Designing a Minibinder for the TIR-like Domain of Thoeris Protein ThsB

A tryptophan on a helix of the target, a bacterial Thoeris ThsB TIR-like domain-containing protein, lies among the leucines, phenylalanines and polar loop residues that make up the binding site. A 92-residue minibinder faces this surface with two helices. All structures here are computed, and the effects on binding are judged from those models rather than measured.

Target sequence: MGLARAFVGFSSTDIHNYRLMQAWKANSNIDFNFADCQLNSALNSQSEVYIKRKCRERINMAGKYLMLIGKDTRSRHKYVRWEAEVAIEKGCTIIGVNLDGSRYMVKETCPPIIRDIGAIFVPFLPKIIAYAIENYSMANDNDNYHYLEHIYTSLGYK

Starting binder: GKAAKEKLKKQLAFLRMLKGAIKLIPEIYSEMIKNAKSEEQKENAIEVAIDNLKFFTELFFKTIKKIIEDGKKDGLDMKEVIKNIEEIINEN

Backbone model:
């Protein structure tokens, strides 16, 4: 494997999108190395301390954190937020994945925890997500980033 | 042999999972398309749905081809292999 492991955070409402991502792994010429903190942690405890400890154990190996941004992700104040806090604490590259297909940060759906911190935003498309995982490094500034159209064209998107 | 039958079981389970993904994408994205606030949002959601459907549909048929090729190579009862594939194709 030549790619860093990417940890994926998501609202339980979006579990089906995460399952689609797992299926992408089955046919990628680029190894997706996805793991998540959420399912295993939720089985035994709802405490912030416990959840963050489990995330710290798992995220130590990743270096990349993908947040699936669906319709209710912004309103989640527990597990997804706590995972993002740990990922930011660990200096992970933060990638926001718009499930609605938007190519840039959308204020109405983006959780405040990953807004204005130098993260990049991409739609729920396999090739652009793989591209971001491989090529993006966190900017450590107060901006939100997105790829220009020619990157999408080079990957075979419109 | 036993190893070949276990391989087939795994391939059929994978095929079933791919069919599930193909069925799931319209369910997820029809609501997003309906509730889109702008033409741009609608176009974006449609693009994601189409690209993911294309991805899984291509993989679904490639997997069927692989199952058939491997079954022949491994000396499996091809009547049974085809029956198993047909059952997955015809599942609701």
């Amino acid at each position: 494997m030549g790619l860093a492991r990417a940890f994926v955070g998501f609202s339980s409402t979006d579990i089906h999108n995460y399952r689609l991502m797992q299926a992408w792994k089955a046919n990628s010429n680029i190894d997706f190395n996805f793991a998540d903190c959420q399912l295993n942690s939720a089985l035994n405890s709802q405490s912030e301390v416990y959840i963050k400890r489990k995330c710290r154990e798992r995220i130590n190996m990743a270096g990349k954190y993908l947040m699936l941004i669906g319709k209710d992700t912004r309103s989640r104040h527990k597990y997804v937020r706590w995972e993002a806090e740990v990922a930011i604490e660990k200096g992970c590259t933060i990638i926001g994945v718009n499930l609605d297909g938007s190519r840039y940060m959308v204020k109405e759906t983006c959780p405040p925890i990953i807004r204005d911190i130098g993260a990049i935003f991409v739609p729920f498309l396999p090739k652009i997500i793989a591209y971001a995982i491989e090529n993006y490094s966190m900017a450590n500034d107060n901006d939100n980033y997105h790829y220009l159209e020619h990157i999408y064209t080079s990957l075979g998107y419109k | 042999g036993k190893a070949a039958k276990e391989k087939l079981k795994k391939q059929l389970a994978f095929l079933r999972m791919l069919k599930g993904a193909i069925k799931l994408i319209p369910e997820i994205y029809s609501e997003m398309i309906k509730n889109a606030k702008s033409e741009e949002q609608k176009e974006n959601a449609i693009e994601v749905a189409i690209d993911n459907l294309k991805f899984f549909t291509e993989l679904f048929f490639k997997t069927i081809k692989k199952i058939i090729e491997d079954g022949k190579k491994d000396g499996l009862d091809m009547k049974e292999v085809i029956k198993n594939i047909e059952e997955i194709i015809n599942e609701n």

Candidate 1. The edit I25Q replaces an isoleucine in the binder's first helix that rests against target Leu20. It is predicted to be strongly destabilizing for binding. The model finds no reliable placement for the binder, perhaps because a long, polar side chain is a poor neighbor for leucine. The starting design remains the running best.

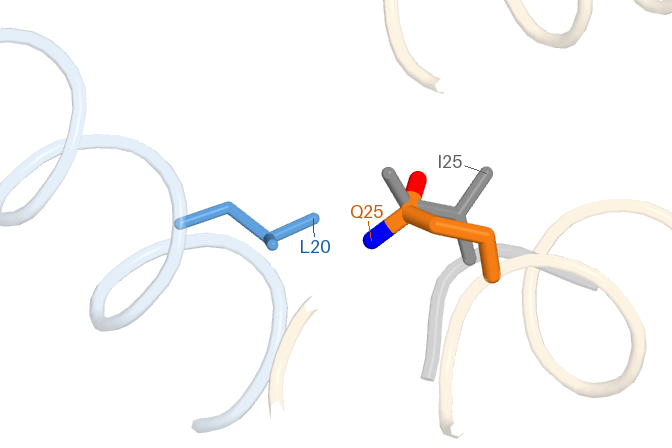
I25Q beside target Leu20, with the variant laid onto the earlier pose; in close-ups the old side chain is gray, the new one orange and target residues blue. The close-ups each come from a single predicted structure, whose polar contacts are dashed; the text follows the consensus of the predictions, so the two can differ.

Candidate 2. I25T exchanges the same isoleucine, on target Leu20, for threonine. This edit seems to favor complex formation in the model and is carried forward. Thr25 only grazes Leu20, but binder Leu24 and Ile28 now pack against it. Threonine keeps isoleucine's branched shape with less bulk, which may let these neighbors close in.

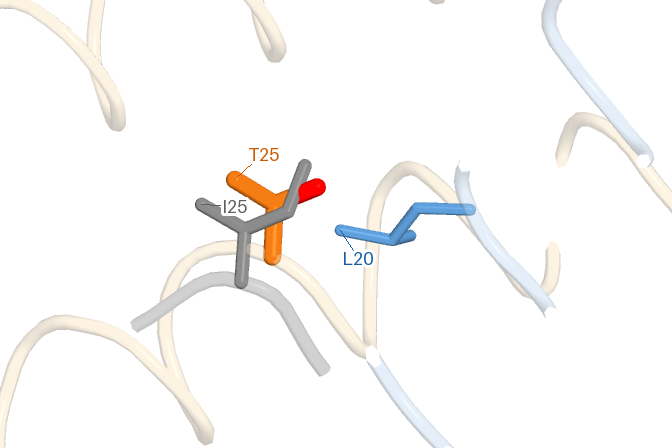
I25T beside target Leu20.

Candidate 3. F56V shrinks a phenylalanine in the binder's second helix that lies against target Leu20, Ala23 and Trp24. The predicted result is rough parity with the running best, and the edit is not kept. Val56 hardly reaches Leu20. Binder Leu59 takes up contact with target Ala23 while binder Met17 loses it, so repacking may offset the missing ring.

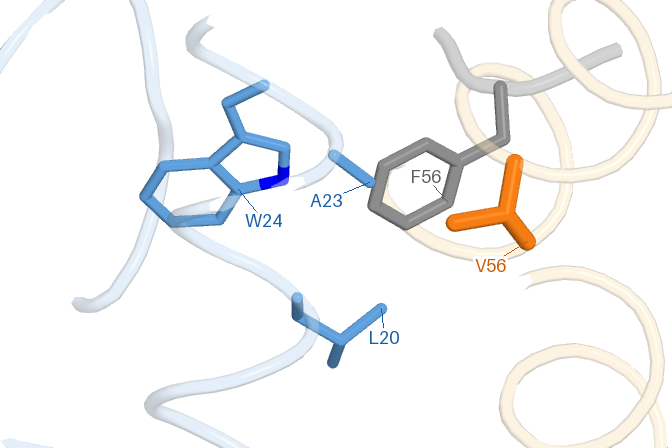
F56V with target Leu20, Ala23 and Trp24.

Candidate 4. F56W puts a larger ring at this position, where phenylalanine meets target Leu20, Ala23 and Trp24. The variant is expected to be a far worse binder than the running best. No dependable complex emerges. Since valine is tolerated, the likely difficulty is too little room for an indole.

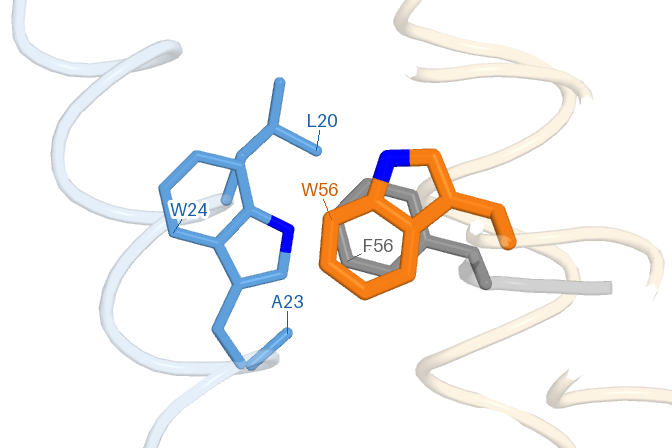
F56W with target Leu20, Ala23 and Trp24.

Candidate 5. L18I/M32R alters binder Leu18, which brushes target Ala23, and binder Met32, which packs against target Leu99 and Asp100. With these edits, the complex is predicted to form much less readily. Ile18 makes no consistent target contact. Arg32 keeps Leu99 and forms a salt bridge with target Asp14, but no longer packs on Asp100. The new charge pair does not rescue the design, and neither edit can be blamed separately.

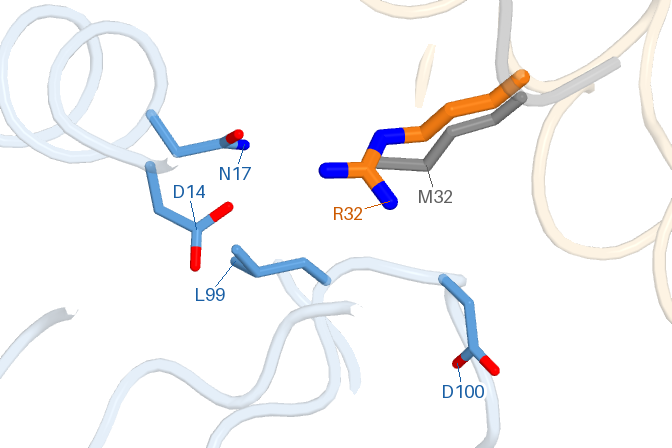
M32R with target Asp14, Asn17, Leu99 and Asp100.

Candidate 6. V48A trims a valine in the binder's second helix that sits on target Phe124 and Leu125. The edit strengthens modelled binding and joins I25T in the running best. The binder shifts, leaving Ala48 in faint contact with target Leu125 and Pro126. Binder Ile28 and Tyr29 now pack against target Phe124, and Tyr29 trades its hydrogen bond with target Asn17 for one with the Phe124 backbone. The gain may come from this rearrangement more than from alanine's own contacts.

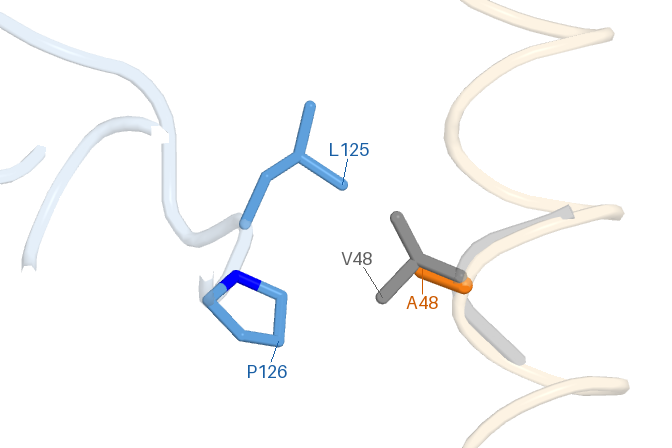
V48A with target Leu125 and Pro126, the old binder laid onto the new pose.

Candidate 7. M17V/A21L changes binder Met17, which packs against target Ala23, and binder Ala21, which lightly touches target Leu20 and Ala23. The pair is computed to be severely destabilizing for binding. The binder's position becomes uncertain. Leucine might crowd the target helix, or valine might lack methionine's reach, but the two effects cannot be separated.

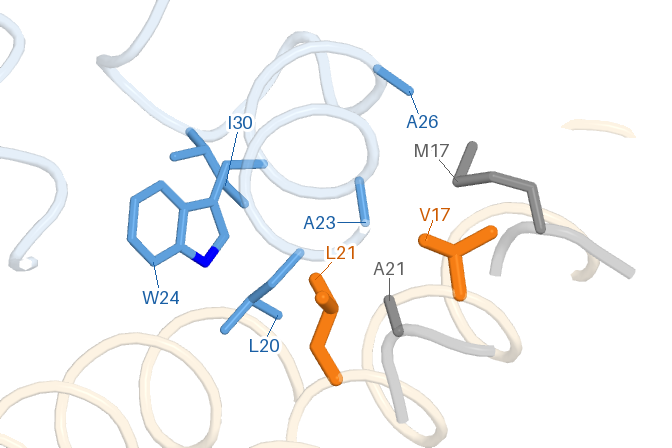
M17V/A21L with target Leu20, Ala23, Trp24, Ala26 and Ile30.

Candidate 8. A45L enlarges a binder alanine that just reaches target Leu125. Relative to the running best, it seems to strongly disfavor formation of the modelled complex. Leu45 makes no closer contact, while binder Tyr29 loses its packing on target Phe124 and Leu125, and binder Met32 leaves target Asp100. The added bulk probably disturbs these neighbors, despite a new salt bridge between binder Glu43 and target Lys158.

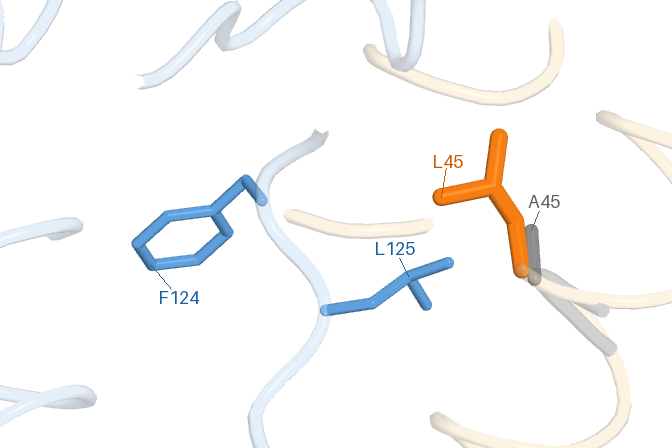
A45L with target Phe124 and Leu125.

Candidate 9. A21S adds a hydroxyl to the binder alanine that skims target Leu20 and Ala23. The prediction is a large loss of binding relative to the running best. No trustworthy arrangement of the two proteins is found. A hydroxyl may be costly to bury against these nonpolar residues, and serine also supports a helix less well than alanine.

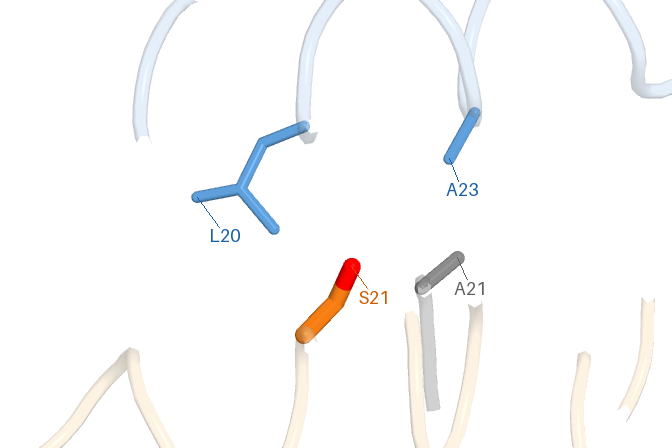
A21S with target Leu20 and Ala23.

Candidate 10. F14H replaces the binder phenylalanine resting on target Ala26 with histidine. This variant is predicted to be a much poorer binder than the running best. The model cannot dock it with confidence. A polar ring may fit badly beside alanine's methyl group, although there are no dependable contacts to confirm this.

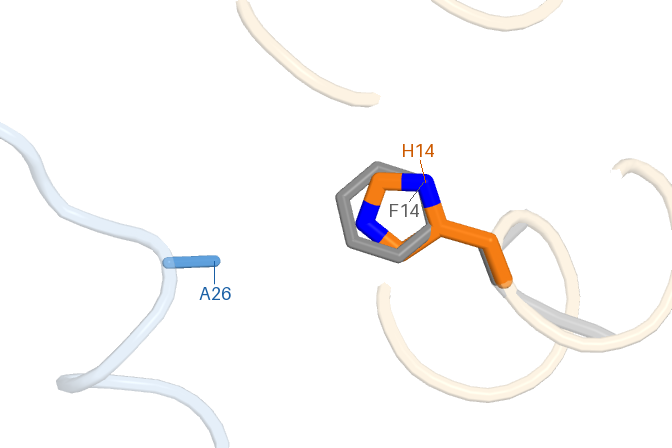
F14H beside target Ala26, with the variant laid onto the earlier pose.

Candidate 11. Y29W/F55Y changes two binder aromatics. Tyr29 packs against target Phe124 and Leu125 and hydrogen-bonds to the Phe124 backbone, while Phe55 lies on target Ala26 and Asn27. The resulting complex is expected to form far less readily. The binder adopts a different pose, with Trp29 on target Arg19, Leu20 and Ala23, and Tyr55 on target His16. Losing the Tyr29 hydroxyl could contribute, though neither edit is tested alone.

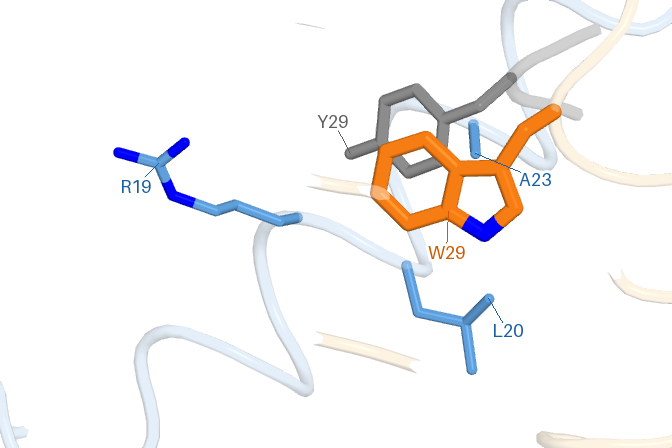
Y29W with target Arg19, Leu20 and Ala23, the old binder laid onto the new pose.

Candidate 12. F14T/A48V replaces binder Phe14, on target Ala26, and restores valine in place of binder Ala48, which grazes target Leu125 and Pro126. Together the edits strengthen predicted binding, and both are carried forward. The pose shifts, and Val48 again packs against target Phe124 and Leu125. Thr14 scarcely touches target Ala26, which binder Leu18 now covers, while binder Leu24 and Ile28 regain target Leu20 and His16, respectively. This design differs from candidate 2 only by F14T, which suggests that threonine helps when valine occupies position 48. Unlike histidine, it may be small enough to make way for Leu18.

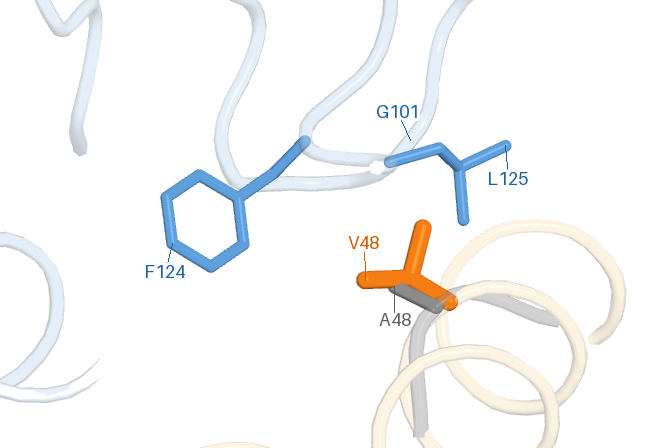
A48V with target Gly101, Phe124 and Leu125, the old binder laid onto the new pose.

Candidate 13. N52I replaces a binder asparagine that hydrogen-bonds to target Trp24 and to the backbone of target Phe124, against which it also packs. The edit is predicted to be heavily destabilizing for binding. Ile52 retains the packing but cannot supply the hydrogen bonds, and binder Tyr29 loses its hydrogen bond to target Asn17 and its packing on Leu99. The likely cost is leaving polar target groups covered but unpaired.

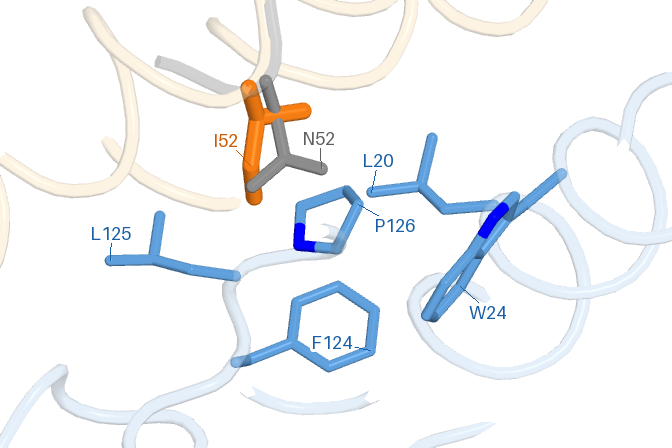
N52I with target Leu20, Trp24, Phe124, Leu125 and Pro126.

Candidate 14. V48W/L59F enlarges binder Val48, on target Phe124 and Leu125, and binder Leu59, on target Ala26 and Asn27. In the model, the pair appears to greatly disfavor complex formation. No convincing binding mode results. Crowding is plausible, since position 48 accommodates alanine and valine, but either ring could be responsible.

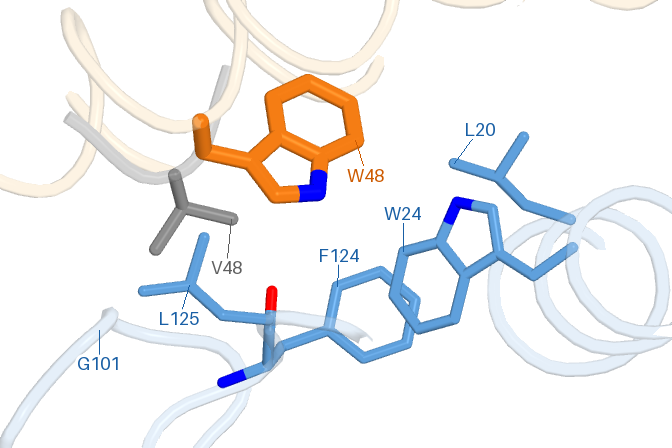
V48W with target Leu20, Trp24, Gly101, Phe124 and Leu125.

Candidate 15. N44A removes the amide from a binder asparagine that lies against target Gly101. Predicted binding is about level with the running best, and the edit is not kept. Ala44 still packs against Gly101, so the amide apparently adds little.

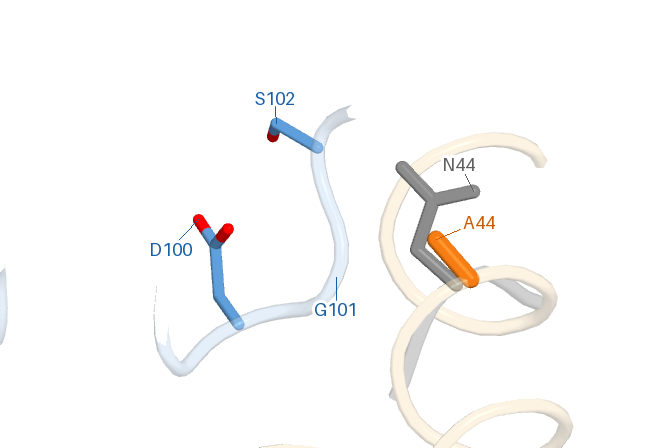
N44A with target Asp100, Gly101 and Ser102.

The best design overall is candidate 12, which differs from the start by F14T/I25T. Its interface is modelled with confidence, and it is predicted to bind far better than the starting design.

Final binder: GKAAKEKLKKQLATLRMLKGAIKLTPEIYSEMIKNAKSEEQKENAIEVAIDNLKFFTELFFKTIKKIIEDGKKDGLDMKEVIKNIEEIINEN

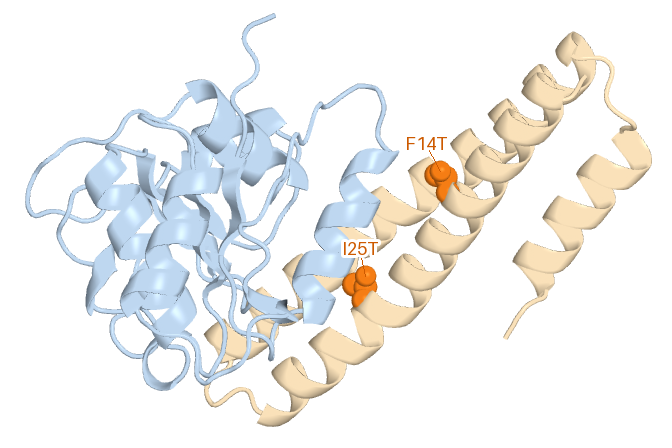
The final complex, with the target pale blue, the binder pale orange and the side chains that differ from the start as orange spheres.

The predictions favor a closely fitted nonpolar surface with well-placed hydrogen bonds. On the binder's first helix, Met17, Leu18, Leu24 and Ile28 cover the target helix from His16 to Ala26, and Met32 meets target Leu99 and Asp100. On the second, Val48 rests on target Phe124 and Leu125, while Phe55, Phe56 and Leu59 cover target Trp24 and its surroundings. The polar anchors are binder Asn52, whose amide bridges target Trp24 and the Phe124 backbone, and binder Tyr29, which hydrogen-bonds to target Asn17 and the Leu99 backbone.

Elsewhere the models prefer compact side chains at binder positions: threonine at 14 and 25, alanine at 21 and 45, and valine or alanine at 48. Position 56 tolerates valine, and position 44 alanine. They argue against extra bulk at 45 or 56, histidine at 14, serine at 21, glutamine at 25, and giving up the hydrogen bonds of Asn52 for a purely nonpolar contact.